Substitutions at the interface of a nanobody and a DUF3052 protein

A phenylalanine projects from a helix of the target, a DUF3052 domain-containing protein from Actinomycetes, and offers its aromatic ring to a 119-residue nanobody. Every structure and every effect on binding described here is computed, not measured.

Target sequence: MAQQRTNPAAELGIEPGHVVQELGYRDDSGQELRDGIESIIGGKLLDEEFRGVPDIILLWHQTGNGDLTTAVLFATGSLADDGRIWLLTPKAGQAGYVDPVDIDDAARTTGLTRRDSIPVGKDWTGTPLAFPGDGEQ

Starting nanobody: QVQLQESGGGLVQAGGSLRLSCAASGISIDNAVLAWYRQTPGKQRERIAIIFSTGRTEYVDSVKGRFTISRDDAKNTMYLQMNSLIPEDTAVYYCNLVAMVRGEIEEFWGRGTQVTVSS

Predicted complex (target, then binder):
């Protein structure tokens, strides 16, 4: 029985037909993740010019590239009510690492629920942020 | 340059109503996150209402049901309708805008407008 490696994009809960917008991508080290996502949704990631309502926003952020809380607040501006932000930040030991305390503070300040972070590919950590739902914690 | 100008503040008796406006220039609000904050002397500025580009709104408990935030993207203006005002609503009210400007996410503030509610 052959084991297959998990596609990092699949661990983000991205499904065919999701509308996925990308904000803040500046580093070419995320291309494998982006390719994986485009393969799942069967199309291209939407950029900052998209004016619709995405199901998922990929928000790439590194320390030094502006204020995290302001970036998260902006991302919530177009997000569907049942949508989710995947905050993509460098892993510990990488340039631009973002302290998890700052992520907690950004979620609290913007009124979003944070769930556990997961590794995403080699260099990134993904942290899901979403609007609070009925009975959710 | 980006400027936010609040108007519509003033003195009003308890139980009365006011409508605040925030006119933006130098930036389109159509993809912006817009909010109203207020500040009383000796306290930190508090976000009391927010409206997203999707039209979704959120309010703090103390103003729910009495205040309504809205936006008119064609007029590049946001509003705060304040009904059933109480003396505790007395504060300086600030307009806040968050938007993408030349690839960067930026935050802008108005100069504030005074609302005074008398009993």
């Amino acid at each position: 029985m052959a084991q297959q490696r998990t596609n990092p994009a699949a661990e983000l809960g991205i499904e065919p037909g999701h509308v996925v917008q990308e904000l803040g991508y500046r580093d070419d080290s995320g291309q494998e993740l982006r390719d994986g996502i485009e393969s799942i949704i069967g199309g291209k990631l939407l950029d900052e010019e998209f004016r619709g309502v995405p199901d998922i926003i990929l928000l790439w952020h590194q320390t030094g590239n502006g204020d995290l809380t302001t970036a998260v607040l902006f991302a919530t501006g177009s997000l569907a009510d049942d949508g989710r932000i995947w905050l993509l930040t460098p892993k510990a030991g990488q340039a631009g690492y973002v302290d998890p305390v700052d992520i907690d503070d950004a979620a609290r300040t913007t009124g979003l629920t944070r769930r556990d972070s997961i590794p995403v590919g080699k260099d990134w950590t993904g942290t899901p942020l979403a609007f609070p739902g009925d009975g959710e914690q | 340059q980006v400027q936010l100008q609040e108007s519509g503040g003033g003195l009003v008796q308890a139980g009365g109503s006011l409508r605040l406006s925030c006119a933006a220039s130098g930036i389109s609000i159509d993809n912006a996150v817009l909010a109203w904050y207020r500040q009383t002397p000796g306290k930190q500025r508090e976000r009391i209402a927010i409206i997203f580009s999707t039209g979704r709104t959120e309010y703090v408990d103390s103003v729910k049901g009495r205040f309504t935030i809205s936006r008119d993207d064609a007029k590049n203006t946001m509003y705060l309708q304040m009904n059933s005002l109480i003396p505790e609503d007395t504060a300086v009210y600030y307009c806040n805008l968050v938007a993408m400007v030349r690839g960067e996410i930026e935050e802008f503030w108005g100069r504030g407008t005074q609302v005074t509610v008398s009993s």

Numbering is sequential along each chain and follows no antibody scheme. The ring belongs to target Phe74, which meets Val98, Met100 and Ile105 of the binder's CDR3 loop. CDR2 lies at the end of the same helix, around target Gly77, and CDR1 reaches target Arg51. Each design is built on, and compared with, the best sequence so far, called the parent sequence.

Relative to the parent sequence, Val33Leu makes the predicted interaction stronger. Valine at this CDR1 position only grazes target Leu73, Phe74 and Gly77, whereas leucine, one carbon longer, settles against Leu73 and Phe74. Better burial of these nonpolar groups probably outweighs the loss of a hydrogen bond from binder Arg47 to the backbone of target Thr109. Leu33 is carried forward.

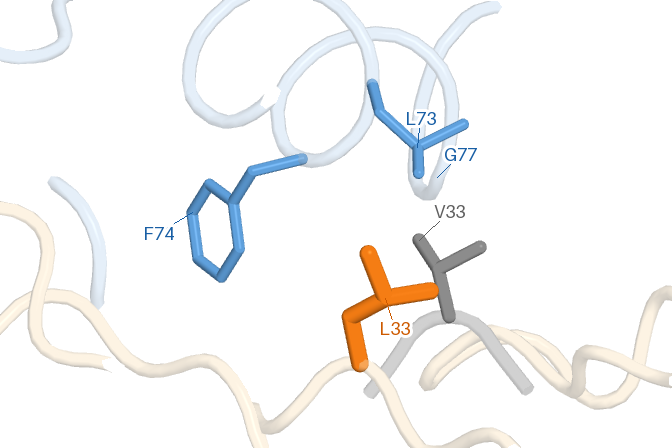
Val33Leu beside target Leu73, Phe74 and Gly77, with the old side chain gray, the new one orange and target residues blue. In every panel, a dashed line is a polar contact in that particular model; the text counts only contacts that most of the models share.

The Ile50Glu+Val98Leu+Met100Val variant is predicted to bind far less strongly and is discarded. In the parent, Ile50 touches target Leu73, while Val98 and Met100 share target Phe74. The variant cannot be placed reliably, so its contacts are unknown. A carboxylate beside a leucine may be costly, although that change is not tested alone.

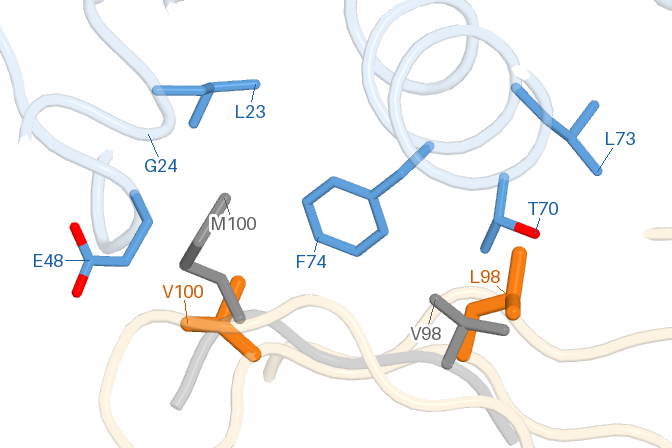
Met100Val and Val98Leu with target Leu23, Gly24, Glu48, Thr70, Leu73 and Phe74.

Under Arg56Ser+Val98Ile+Met100Val, the interface is expected to become neither stronger nor weaker, and the parent stays. Serine gives up the CDR2 arginine's hydrogen bond to the backbone of target Thr76. Ile98 preserves packing against target Thr70 and Phe74, and Val100 keeps target Glu48 and Phe74 but no longer reaches Leu23. A new hydrogen bond from binder Glu107 to target Thr70 may offset these losses.

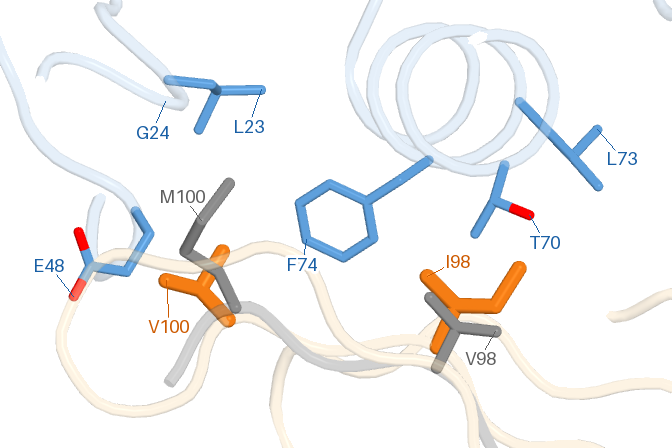
Met100Val and Val98Ile with target Leu23, Gly24, Glu48, Thr70, Leu73 and Phe74.

Due to Asn31Gln+Ile50Val+Phe52Pro+Val98Asn, the modelled interaction is severely undermined, and the set is dropped. Gln31 adds a hydrogen bond to the backbone of target Phe50, but binder positions 50 and 52 both let go of target Leu73, and polar Asn98 leaves target Phe74. Uncovering the nonpolar face of the helix is the likely cost.

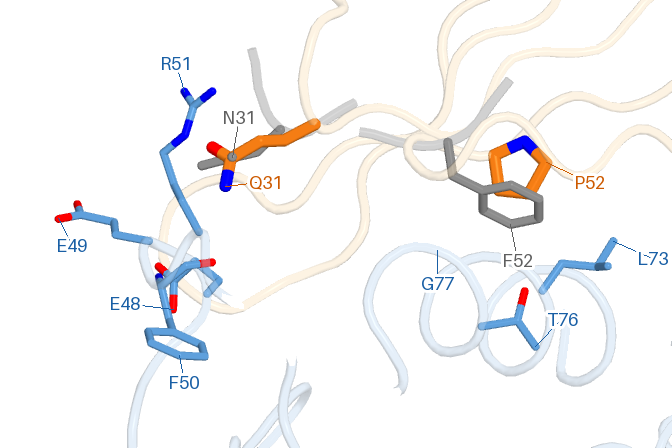
Asn31Gln and Phe52Pro with target Phe50, Arg51, Leu73, Thr76 and Gly77.

With Phe52Leu alone, predicted binding deteriorates sharply, so phenylalanine remains. Its ring rests on target Leu73 and Gly77, while leucine trades Leu73 for Thr76 and Phe131. Binder Leu33 also slips off target Phe74, yet binder Arg47 and Ser53 gain hydrogen bonds to the target backbone. These mixed changes do not explain so large a decline.

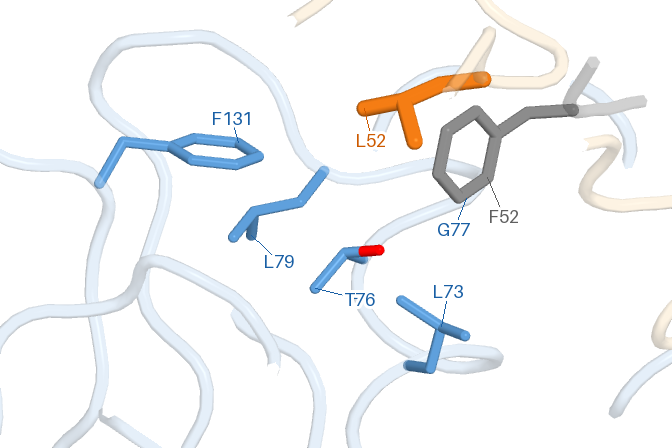
Phe52Leu with target Leu73, Thr76, Gly77, Leu79 and Phe131.

The model indicates that Asp30Glu+Phe52Val+Thr54Leu+Glu104Tyr leaves the interface about as strong as before, and the parent is kept. Val52 retains target Gly77 but loses Leu73, and Tyr104 lies against target Arg26 without glutamate's salt bridge. In return, Leu54 meets target Ser78, and binder Arg47 and Glu107 gain hydrogen bonds. The gains and losses appear to cancel.

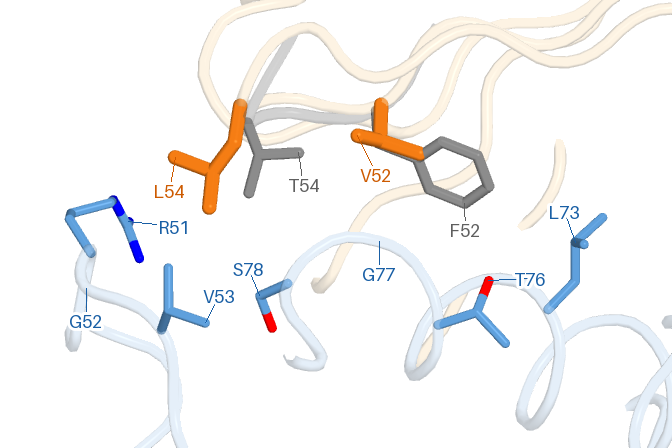
Thr54Leu and Phe52Val with target Val53, Leu73, Thr76, Gly77 and Ser78.

Compared with the parent sequence, Asn31Tyr+Phe52Leu+Ile105Gly makes little difference to the predicted interaction and is not adopted. Gly105 surrenders packing against target Ala71 and Phe74, and Leu52 touches only target Gly77. However, Tyr31 spans target Glu49 and Arg51, and binder Arg56 and Asp73 form salt bridges with target Asp81 and Arg51, respectively. The cost of Phe52Leu seems either to be compensated or to depend on context.

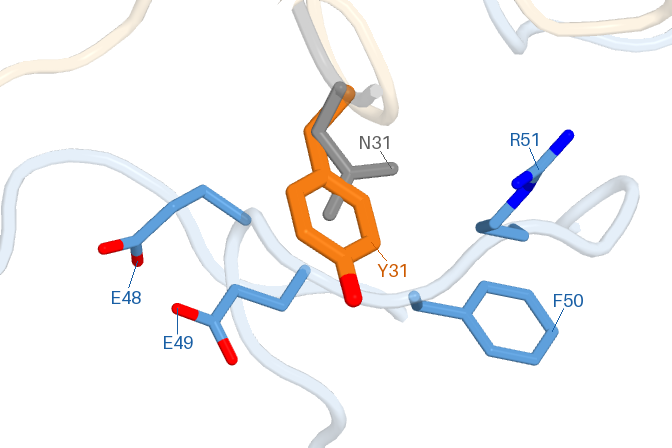
Asn31Tyr with target Glu48, Glu49, Phe50 and Arg51.

The Ile29Ser+Phe52Arg+Val98Ile variant is expected to bind more strongly and becomes the parent. Arg52 abandons target Leu73 but hydrogen bonds to the side chain and backbone of Thr76 and lies against Gly77 and Phe131. Arginine plausibly suits a helix end, where carbonyl groups are free to accept hydrogen bonds. Ile98 adds target Leu73 to valine's contacts, while binder position 29 makes no lasting contact before or after. No single substitution can be credited.

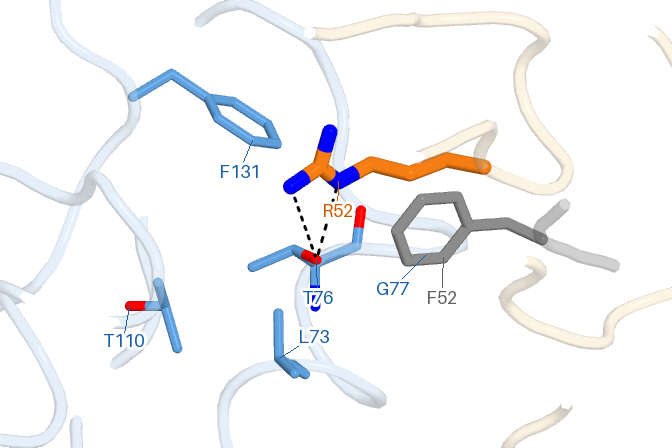
Phe52Arg with target Leu73, Thr76, Gly77, Thr110 and Phe131.

Under Thr54Gly+Ile98Ala+Gly103Asp+Ile105Phe, the computed interface becomes much weaker, and the design is set aside. Ala98 hardly reaches the helix, whereas bulky Phe105 extends to target Gly24 and Leu59. The nanobody shifts, and binder positions 53 and 54 lose their hydrogen bonds to target Gly77. Redistributing bulk in CDR3 may pull CDR2 out of register, though flexible Gly54 could contribute.

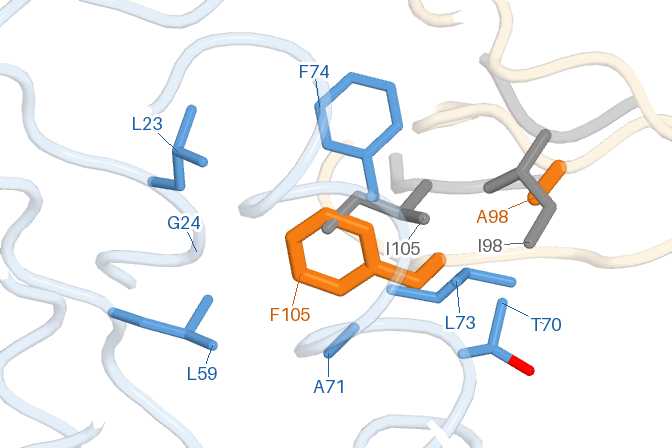
Ile105Phe and Ile98Ala with target Gly24, Leu59, Thr70, Ala71, Leu73 and Phe74.

As a result of Asn31Glu+Arg52Leu+Ile105Gln, the predicted interaction is greatly weakened, and the parent stands. No dependable complex emerges, so only the old contacts offer clues. Leucine cannot reproduce arginine's hydrogen bonds to target Thr76, and glutamine brings a polar amide to the position that covers target Ala71 and Phe74. The effect of Glu31, replacing a neighbor of target Arg51, is unknown.

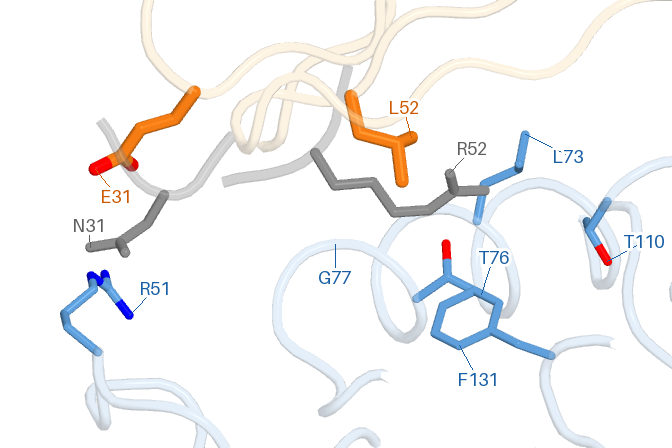
Arg52Leu and Asn31Glu with target Arg51, Leu73, Thr76, Gly77 and Phe131.

With Leu33Met+Ser53Asn+Thr54Gln+Glu107His, modelled binding falls far below that of the parent, which is retained. Gln54 exchanges a backbone hydrogen bond with target Gly77 for a bond to the backbone of Leu79. Asn53 keeps its main-chain bond to Gly77 but lacks serine's additional one, and binder Ile98 leaves target Thr70. Met33 gains packing and His107 a hydrogen bond, so the contacts explain the result only partly, with disturbance around Gly77 a possible cause.

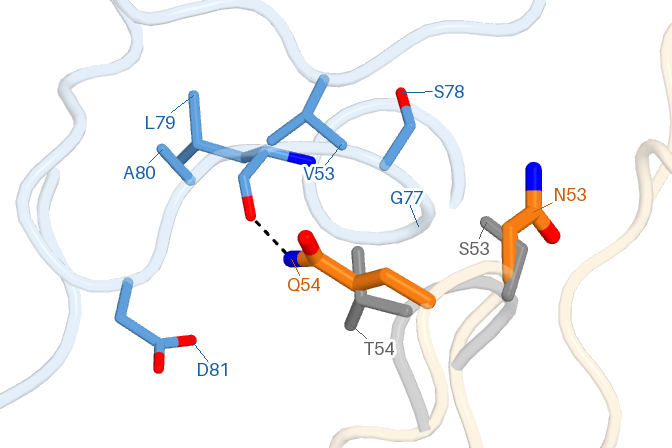
Thr54Gln and Ser53Asn with target Val53, Gly77, Ser78, Leu79 and Asp81.

According to the model, Ser53Gly+Arg56Lys+Ile105Val weakens the interface, and none of these is kept. Gly53 loses serine's hydrogen bonds to target Gly77. Lys56 preserves the salt bridge with target Asp81 but not the packing against Phe131, which arginine's flat guanidinium group may favor. Val105 touches the same residues as isoleucine, so suspicion falls mainly on CDR2.

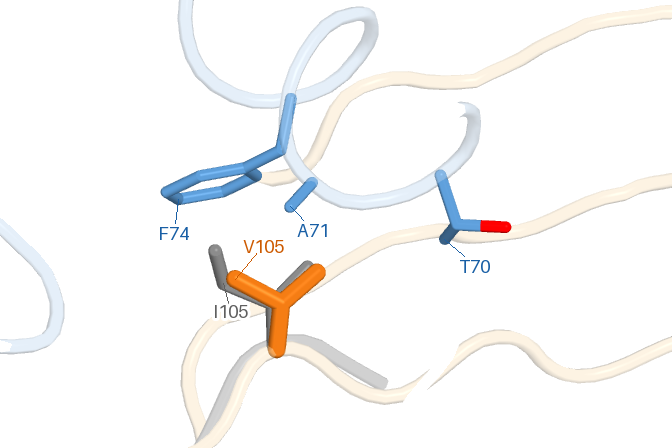
Ile105Val with target Thr70, Ala71 and Phe74.

Relative to the parent sequence, Asn31Tyr+Glu58Ile+Gly103Leu+Ile105Asn makes the predicted interaction weaker and is rejected. Tyr31 gains hydrogen bonds to target Phe50 and Ser78, Leu103 reaches target Arg26, and Ile58 stays clear of the interface. Meanwhile Asn105 loses target Thr70, and binder Arg52 loosens its hold on target Thr76 while pairing with Asp81. Gains at the rim apparently fail to repay losses along the helix.

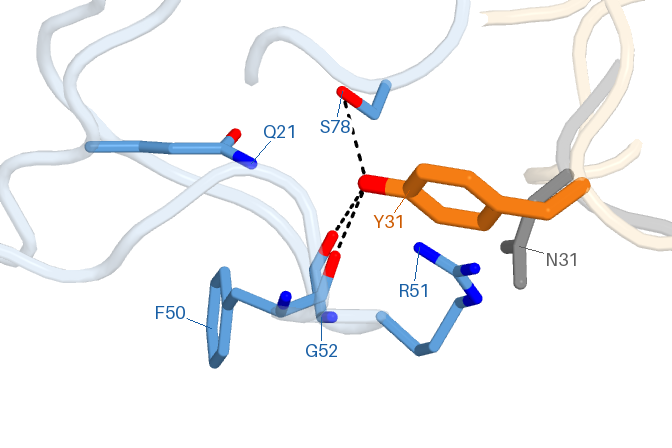
Asn31Tyr with target Gln21, Phe50, Arg51, Gly52 and Ser78.

The Ser28Thr+Asp30Ser+Ala32Pro+Glu58Asp variant is predicted to bind more strongly, and the whole set is carried forward. Ser30 rests against target Arg51, where aspartate has no stable contact, but the other new residues make no lasting contact. Proline might stiffen CDR1 in a useful shape, though the contacts alone say little about the gain.

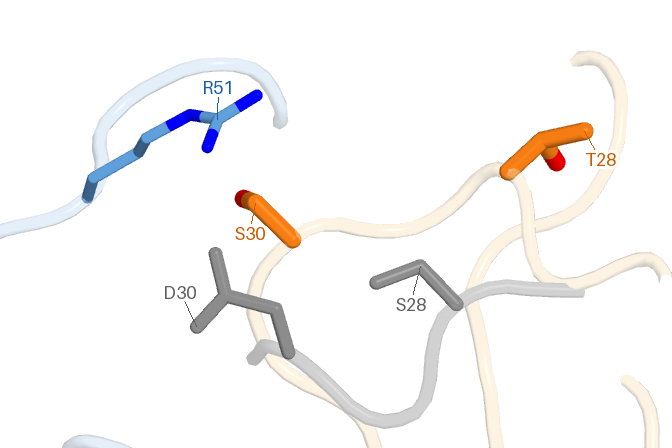
Asp30Ser and Ser28Thr with target Arg51, the old binder laid onto the new pose.

Under Arg102Gly, the interface is expected to keep about the same strength, and the parent is unchanged. Neither residue at this CDR3 position engages the target steadily, which probably explains why removing a long, charged side chain matters so little.

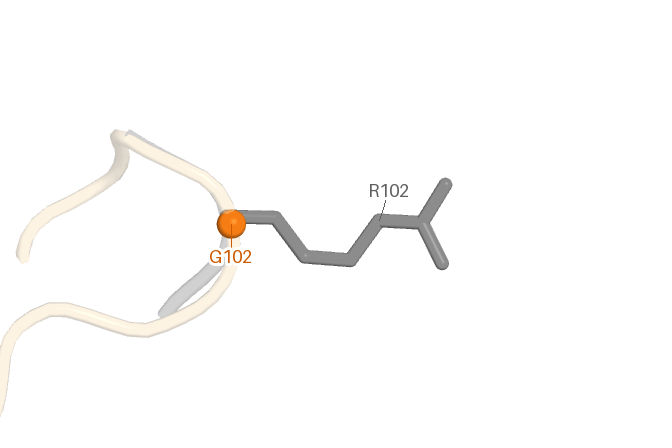
Arg102Gly, with no target residue close enough to be drawn.

After Val101Ile+Arg102Gly+Glu106Gln, the modelled interaction is essentially undisturbed, and the substitutions are not retained. These CDR3 positions lack persistent target contacts in either form. Binder Leu33 regains target Phe74, without evident benefit.

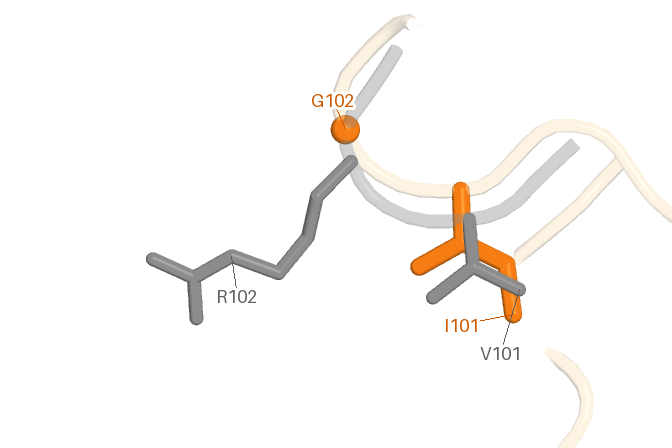
Val101Ile and Arg102Gly, with no target residue close enough to be drawn.

The best design overall carries Ser28Thr+Ile29Ser+Asp30Ser+Ala32Pro+Val33Leu+Phe52Arg+Glu58Asp+Val98Ile. Its interface is confidently modelled, and its predicted binding is far better than that of the starting nanobody.

Final sequence: QVQLQESGGGLVQAGGSLRLSCAASGITSSNPLLAWYRQTPGKQRERIAIIRSTGRTDYVDSVKGRFTISRDDAKNTMYLQMNSLIPEDTAVYYCNLIAMVRGEIEEFWGRGTQVTVSS

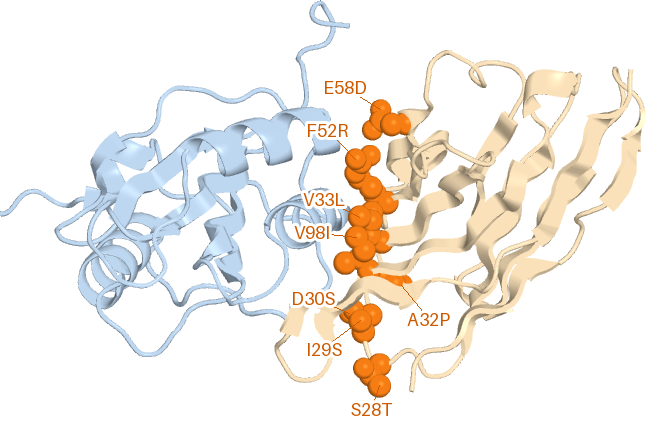
The final complex, with the target pale blue, the binder pale orange and side chains that differ from the start as orange spheres.

The predictions favor a binder that covers target Thr70, Ala71, Leu73 and Phe74 with medium-sized nonpolar side chains, here Leu33, Ile50, Ile98, Met100 and Ile105. Only leucine at 33 shows its benefit in isolation. At the end of the helix they favor polar partners: binder Arg52 bonding to target Thr76, binder Ser53 to the backbone of target Gly77, and binder Arg56 pairing with target Asp81 beside Phe131. At the edges, binder Ser30 touches target Arg51, and framework Arg47 bonds to the backbone of target Thr109.

The changes to avoid, judged mostly from combinations, are polar or smaller residues at binder positions 50 and 98, amides or an aromatic ring at 105, and replacements at 53 that loosen the bonds to target Gly77. Leucine at 52 is damaging alone, although tolerated in one combination. The substitutions tried at binder positions 101, 102 and 106 leave predicted binding about the same.